# Reading an antibody interface on Profilin-A

The target, Profilin-A from flowering plants (Mesangiospermae): MSWQTYVDEHLMCEIEGHHLTSAAIVGHDGTVWAQSAAFPQFKPEEMTNIMKDFDEPGFLAPTGLFLGPTKYMVIQGEPGAVIRGKKGSGGITVKKTGQALVVGIYDEPMTPGQCNMVVERLGDYLVEQGL

The starting antibody Fv: VH: QVQLQQSDAELVKPGASVKISCKASGYDFTKKYMHWVKQKPEQGLEWIGYILISTGATKYNEKFKGKATLTADKSSSTAYMQLNSLTSEDSAVYFCKMRDDDYWGQGTTLTVSS VL: DIVMTQSQKFMSTSLGNRVSVTCKASQNIYDDVAWFQQKPGQSPKTLIYSASYRHSGVPDRFTGSGSGTDFTLTINNVQSEDLAEYFCQQDDFYPFTFGGGTKLEIK

The two are predicted to dock like this:
Amino acid sequence: MSWQTYVDEHLMCEIEGHHLTSAAIVGHDGTVWAQSAAFPQFKPEEMTNIMKDFDEPGFLAPTGLFLGPTKYMVIQGEPGAVIRGKKGSGGITVKKTGQALVVGIYDEPMTPGQCNMVVERLGDYLVEQGL
Amino acid sequence: QVQLQQSDAELVKPGASVKISCKASGYDFTKKYMHWVKQKPEQGLEWIGYILISTGATKYNEKFKGKATLTADKSSSTAYMQLNSLTSEDSAVYFCKMRDDDYWGQGTTLTVSS
Amino acid sequence: DIVMTQSQKFMSTSLGNRVSVTCKASQNIYDDVAWFQQKPGQSPKTLIYSASYRHSGVPDRFTGSGSGTDFTLTINNVQSEDLAEYFCQQDDFYPFTFGGGTKLEIK
Repeated sequence: MSWQTYVDEHLMCEIEGHHLTSAAIVGHDGTVWAQSAAFPQFKPEEMTNIMKDFDEPGFLAPTGLFLGPTKYMVIQGEPGAVIRGKKGSGGITVKKTGQALVVGIYDEPMTPGQCNMVVERLGDYLVEQGL
Repeated sequence: QVQLQQSDAELVKPGASVKISCKASGYDFTKKYMHWVKQKPEQGLEWIGYILISTGATKYNEKFKGKATLTADKSSSTAYMQLNSLTSEDSAVYFCKMRDDDYWGQGTTLTVSS
Repeated sequence: DIVMTQSQKFMSTSLGNRVSVTCKASQNIYDDVAWFQQKPGQSPKTLIYSASYRHSGVPDRFTGSGSGTDFTLTINNVQSEDLAEYFCQQDDFYPFTFGGGTKLEIK
């Protein structure tokens, strides 16, 4: 199964009638392994800062999570494993695996819980596979 | 300034139908989801469903499927909720709201009396 | 459906006191909880979103805390205008669900 298949079929899939806005799987070094068509272009330092928060939980909270054109307010996640951000009716979930970051971006009508479920479900599977 | 203006209180007989309106102003109504919420006296709130104004796409709480029908007229910036086969259990205050930015209509009181 | 439980339906306090309203979710919802205030005869207003963030214009005497399944709205230095009913709501999954409410009475 290709990394693009994971994005297209396991992240961009329909969940209770809704879809993520965009999604990607990104190496810890910021290299995009696969992404949906609408996933934002981002600066290398934006991924470096996300990785730093996984290493030092709370790093992003004072300043926010930046990804491409969007600044997210950092909200409760799971330290070292899941970072969550919110902007308006939308947000982002980033799940860290052994080798990658699984990223899901959503907006209304998708809910934070649906986004977390989709992203963390794939992320947990990849962790179990040693990825 | 966003404002949600709902139609006036209704007094109706059991078995009838009623259509409650919610007129939006102060933003691009057609790109937003309008939600509807029921509040019975001395009881909590229940989410009924939403409608995307631009397409008419809806989602309903299963408890309200068959009871409520959500529609919209984007040319008048108005969302509608029709309630069918009314009983005394439908007597409540009904709100429209936008989830983003948390704007609520003033509420429409529906009284169903025999 | 996710059940939101507010175990206290009524609370009574005095001006200047500190009061806490609790809410319990039937499953982990992280911090995807909002708190609403509804004064008699009015529409609900958001006080707190994402469990702990005050909505615009909300006095700092209102604070939210908790995560996972247990959430608290705290009102410090209770004022006479705080006479209201308080509801929690989850927006983690459809259908969105509300707690049953807690009516605050000011002696």

The light chain meets target strand residues M73 and R84, loop residue Q76, and the stretch from T111 into the helix at P112 and G113. The heavy chain faces target loop residues H18, S89, E108 and P109. Numbering is sequential along each chain, not a standard antibody scheme. All structures and changes in binding here come from computation, not experiment.

## Light-chain CDR3 and its neighbors

The first variant is light-chain D31->E + S50->I + F93->Y + Y94->G, and predicted affinity decreases sharply from the starting design. No reliable pose emerges, so only the old contacts offer clues. Light-chain Y94 lies against target H18 and T111 and hydrogen-bonds to the P109 backbone. Glycine can supply none of this, though any of the mutations could contribute.

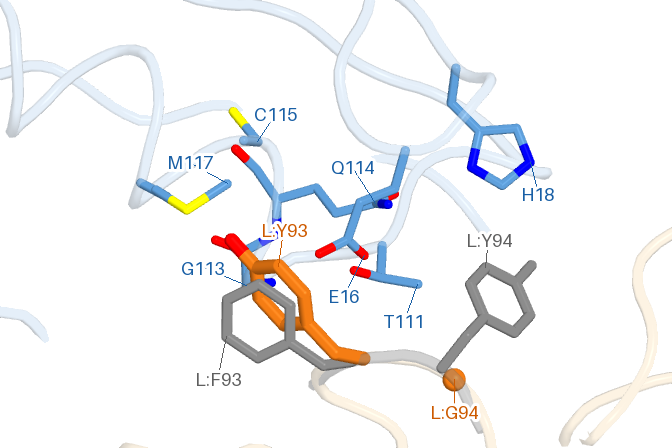
Light-chain F93->Y + Y94->G laid onto the earlier pose near target H18, T111 and Q114, with old side chains gray, new ones orange and target residues blue. Only one of the repeated predictions is pictured each time, with dashes for its possible hydrogen bonds; only those that persist from model to model count as bonds in the text.

Light-chain D91->L + Y94->D is computed to be strongly unfavorable, with no dependable placement. Light-chain D91 only grazes target T111 and P112, so replacing the well-connected Y94 ring with a short acid is the likelier cause.

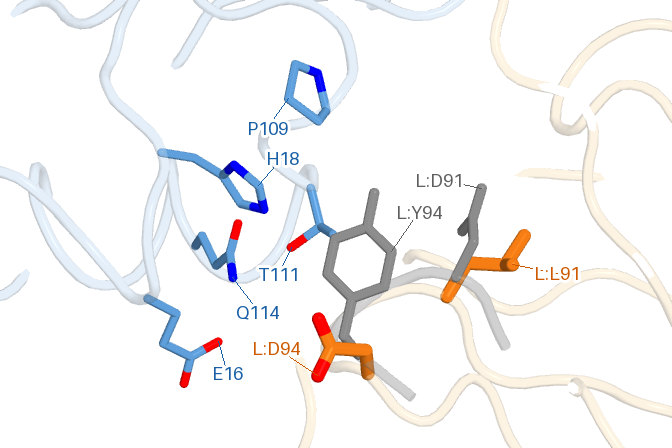
Light-chain D91->L + Y94->D beside target H18, P109 and T111.

## Charged and aromatic contacts across both chains

With heavy-chain H35->K + D100->Q and light-chain D31->Y + D32->E, predicted affinity falls steeply. The pose is uncertain. Originally, heavy-chain H35 and D100 hydrogen-bond to target E108 and the S89 backbone, respectively, while both light-chain aspartates form salt bridges with target R84. Too much changes to blame one contact.

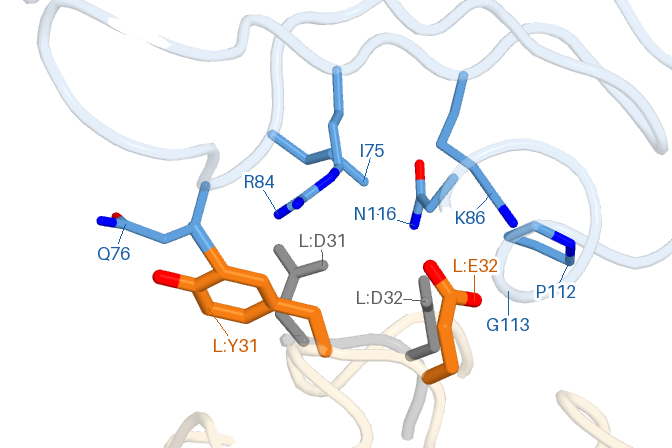
Light-chain D31->Y + D32->E near target Q76, R84 and P112.

Heavy-chain Y50->W + R99->H with light-chain D32->K + S50->W also brings a large predicted loss. Without a trustworthy pose, the reasons are inferences. Lysine puts a positive charge where light-chain D32 pairs with target R84, and tryptophan may crowd the space where light-chain S50 skims target M73, I75 and K86.

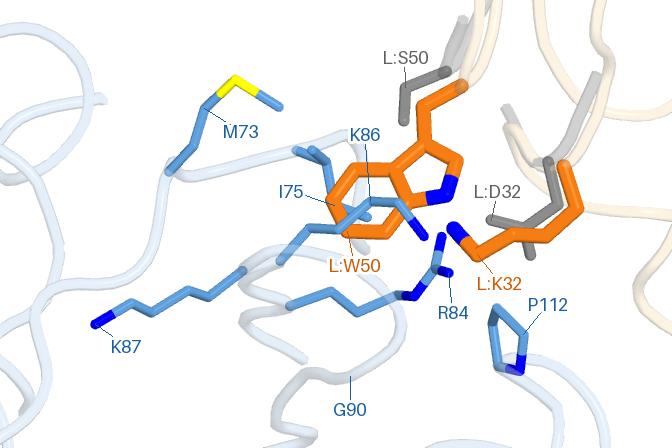
Light-chain D32->K + S50->W laid onto the earlier pose near target M73, I75, R84 and K86.

For light-chain D91->N + Y94->R, computed affinity drops far below the running best, and the placement is unresolved. Arginine is long and can donate hydrogen bonds, but it may not reproduce the fit of a rigid ring against target H18 and T111.

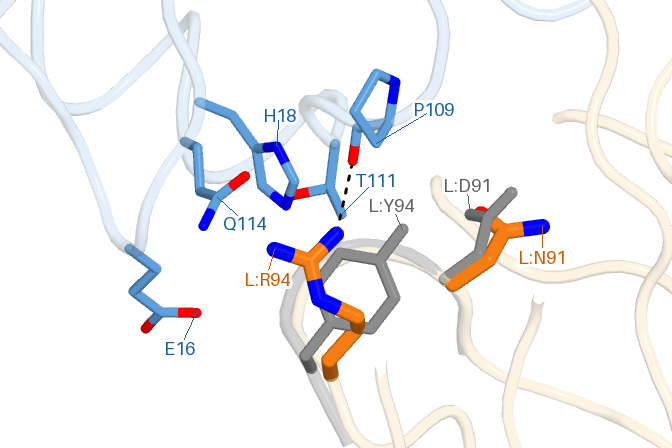
Light-chain D91->N + Y94->R by target H18, P109 and T111.

Heavy-chain Y50->L + R99->N with light-chain Y53->V + F93->T is predicted to be very unfavorable. The model cannot place it with confidence. The mutations remove rings from target P109 (heavy-chain Y50), M73 (light-chain Y53) and the helix at G113, Q114 and M117 (light-chain F93). Smaller side chains plausibly leave these surfaces poorly covered.

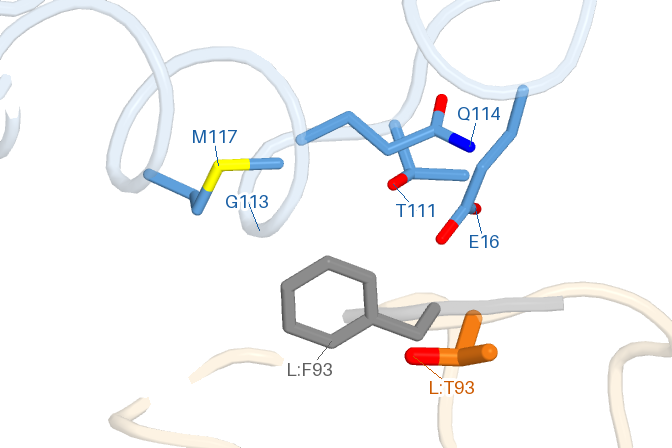
Light-chain F93->T facing target G113, Q114 and M117.

Next comes heavy-chain Y33->I + Y50->R + D100->S with light-chain F96->L, and predicted affinity decreases greatly. No convincing complex results. Both heavy-chain tyrosines normally rest on target P109, and light-chain F96 on T111. Proline stacks well against aromatic faces, so losing those tyrosines may be costly.

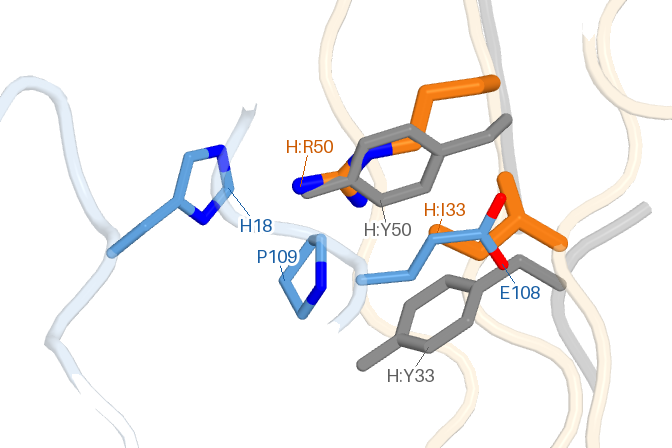
Heavy-chain Y33->I + Y50->R around target H18, E108 and P109.

Heavy-chain Y33->P + Y50->F with light-chain S50->T + D92->V is computed to be highly unfavorable, again without a settled pose. Phenylalanine lacks the hydroxyl that heavy-chain Y50 offers target H18. Light-chain D92 hydrogen-bonds to target T111 and G113, partly through its backbone. Valine keeps that backbone, but its side chain cannot accept a hydrogen bond at the start of the helix.

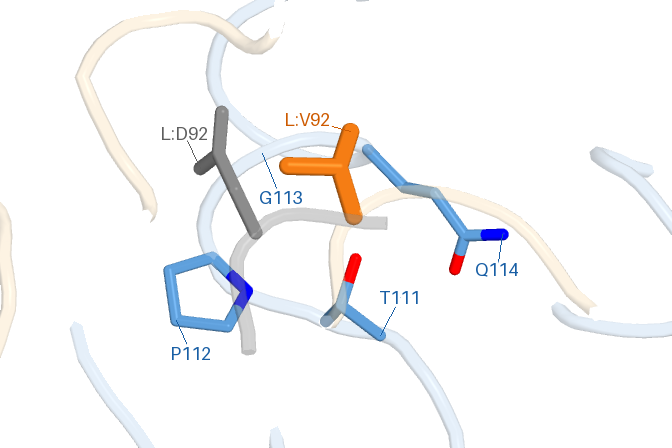
Light-chain D92->V next to target T111, P112 and G113.

A steep predicted decrease follows heavy-chain Y50->N with light-chain D31->W + F93->L + Y94->Q. The pose is again unreliable. Both tyrosines touching target H18 and P109 are gone, and a bulky ring replaces the small light-chain D31 beside target Q76 and R84. Either change could matter.

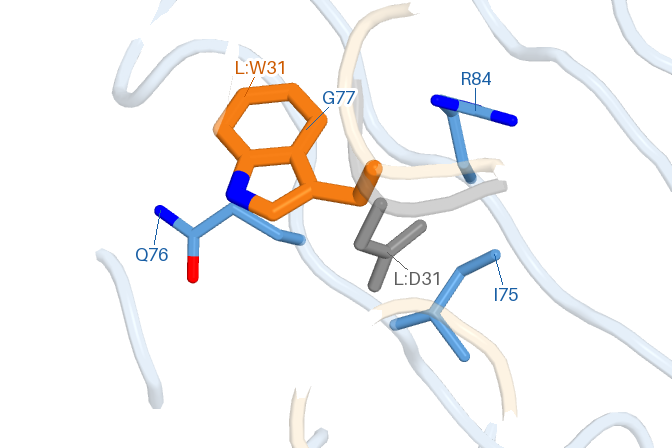
Light-chain D31->W near target Q76 and R84.

## Light-chain CDR2 and the CDR3 loops

With heavy-chain M34->I and light-chain Y53->F, predicted affinity increases. Heavy-chain position 34 makes no consistent target contact before or after. Light-chain F53 stays against target M73 but gives up the hydrogen bond to the V74 backbone, and light-chain Y30 loses contact with target N116. A nonpolar ring suits methionine, but these contacts do not explain the gain. Both mutations carry forward in the new running best.

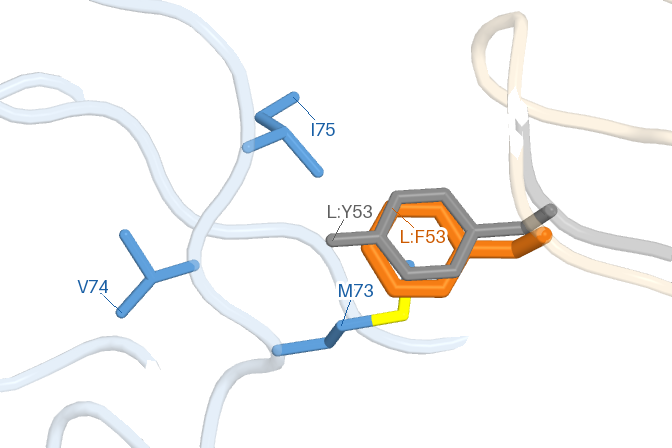
Light-chain Y53->F beside target M73, V74 and I75.

On that background, light-chain Y94->M + F96->M lowers predicted affinity sharply and leaves the placement in doubt. Both original rings touch target T111. Flexible methionines preserve hydrophobic character, which apparently is not enough for this pair of positions.

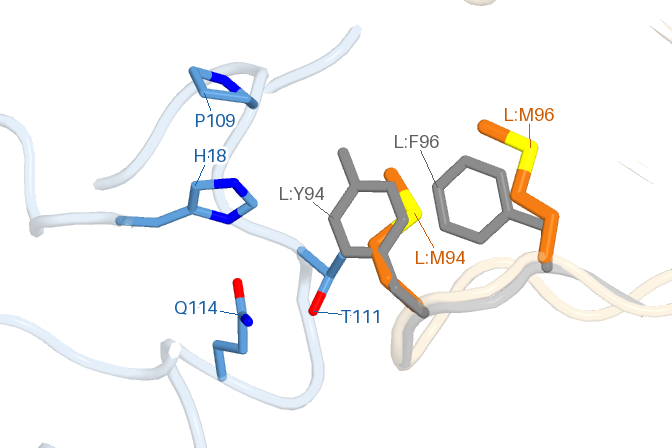
Light-chain Y94->M + F96->M around target H18, P109 and T111.

Heavy-chain R99->G with light-chain Y94->F is computed to be strongly unfavorable, and no credible pose appears. In the running best, heavy-chain R99 forms a salt bridge with target E108, despite sitting near the positive K86. Glycine removes that bridge, while phenylalanine removes the hydroxyl that reaches the target P109 backbone. The two effects cannot be separated.

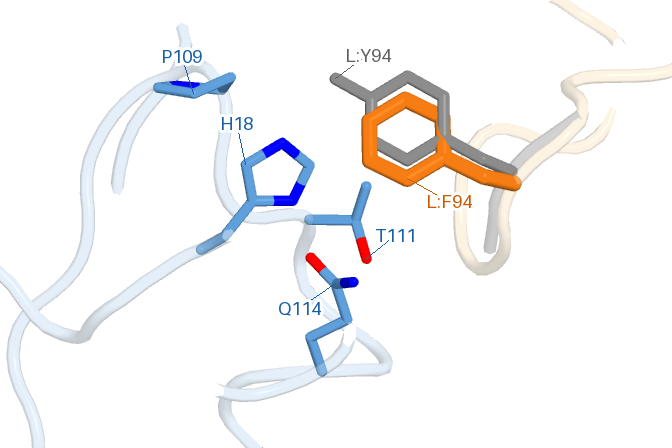
Light-chain Y94->F laid onto the earlier pose near target H18, P109 and T111.

## Around target R84 and K86

Predicted affinity decreases for heavy-chain R99->L with light-chain D31->A. Leucine still touches target E108 but cannot pair with its charge. Alanine loses the hydrogen bond to the target Q76 backbone and the salt bridge with R84. Light-chain Y30 also lets go of target R84 and E120, while light-chain F93 gains contact with M117. The lost polar contacts probably outweigh that addition.

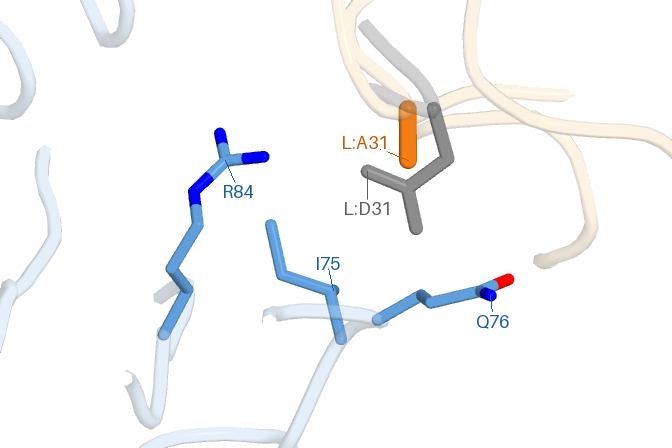
Light-chain D31->A near target I75, Q76 and R84.

Light-chain D31->R + F53->L + D91->T + F96->H produces a large computed loss, with no secure pose. Arginine at light-chain 31 could repel target R84, and the phenylalanines covering target M73 and T111 are both replaced.

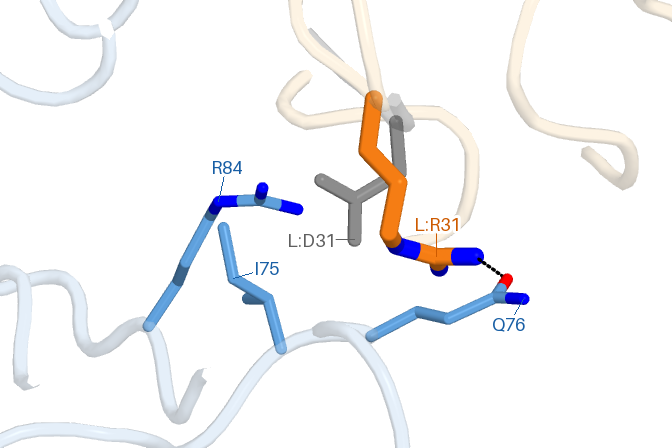
Light-chain D31->R beside target I75, Q76 and R84.

Heavy-chain Y33->N with light-chain S50->R is predicted to be very unfavorable. Asparagine hydrogen-bonds to target E108 but gives up P109, which heavy-chain L52 now touches. The new arginine presses against target P112 and K86, bringing like charges together. Light-chain Y49 also reaches target K86, and heavy-chain R99 is no longer near it. Repulsion and the lost ring plausibly outweigh the new contacts.

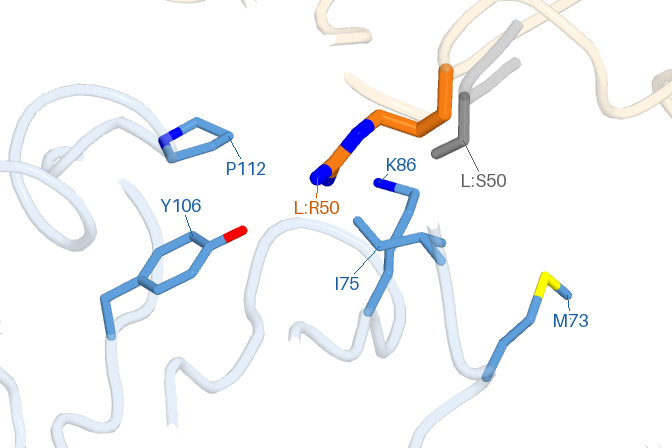
Light-chain S50->R among target M73, I75, K86 and P112.

For heavy-chain A57->K with light-chain Y30->D + D31->A + D32->N, predicted affinity increases. Lysine adds a hydrogen bond to the target G17 backbone, where alanine had no lasting contact. Light-chain D30 gives up tyrosine's packing and its hydrogen bond to target E120, and sits near the like-charged E78, but it takes over the salt bridge with R84. Light-chain A31 only brushes target Q76, and N32 keeps the contact with P112.

Light-chain D31->A thus appears in both a loss and a gain. Here a neighboring acid serves target R84 and heavy-chain R99 is intact, which may explain the difference. No mutation earns the credit alone, and all carry forward.

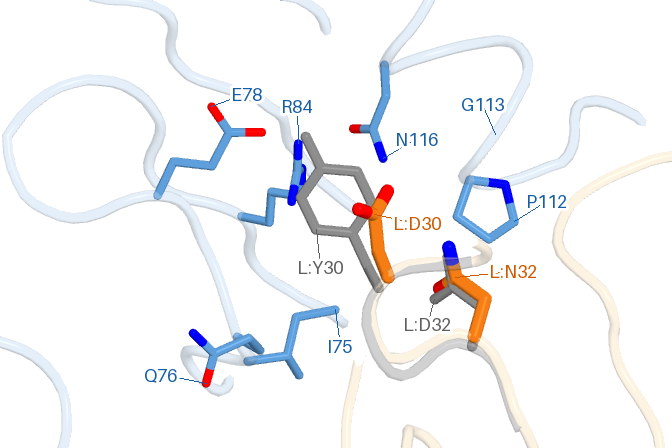
Light-chain Y30->D + D32->N near target E78, R84 and P112.

## The whole interface

This variant is the best overall, with a confidently modelled interface and a predicted affinity far above the start. It carries heavy-chain M34->I + A57->K and light-chain Y30->D + D31->A + D32->N + Y53->F.

Its sequence: VH: QVQLQQSDAELVKPGASVKISCKASGYDFTKKYIHWVKQKPEQGLEWIGYILISTGKTKYNEKFKGKATLTADKSSSTAYMQLNSLTSEDSAVYFCKMRDDDYWGQGTTLTVSS VL: DIVMTQSQKFMSTSLGNRVSVTCKASQNIDANVAWFQQKPGQSPKTLIYSASFRHSGVPDRFTGSGSGTDFTLTINNVQSEDLAEYFCQQDDFYPFTFGGGTKLEIK

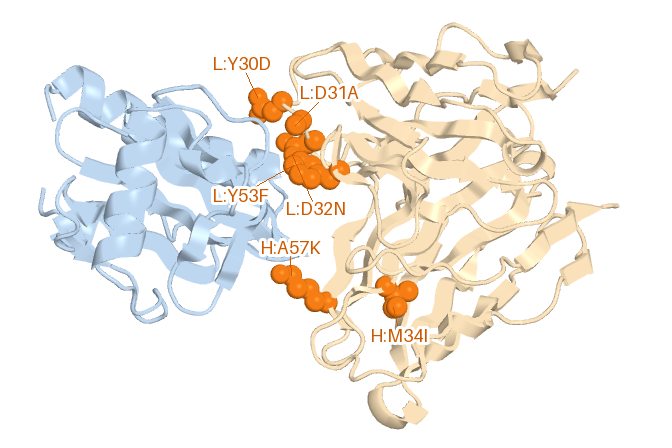
The final complex, with the target pale blue, the binder pale orange and side chains that differ from the start as orange spheres.

The predictions favor aromatic cover over target H18, P109 and T111, from heavy-chain Y33 and Y50 and light-chain Y94 and F96. Every variant replacing one of these loses predicted affinity, though always alongside other mutations. They also favor keeping heavy-chain H35 and R99 as polar partners for target E108, and light-chain D92 and F93 at the helix beginning around P112 and G113.

Target R84 appears to want an acid in light-chain CDR1, and position 30 can supply it. A ring at light-chain 53 suits target M73 and I75 without needing a hydroxyl, and lysine at heavy-chain 57 can reach the target G17 backbone. The predictions argue against enlarging light-chain S50, placing large side chains at light-chain 31, or adding positive charge beside target R84 and K86.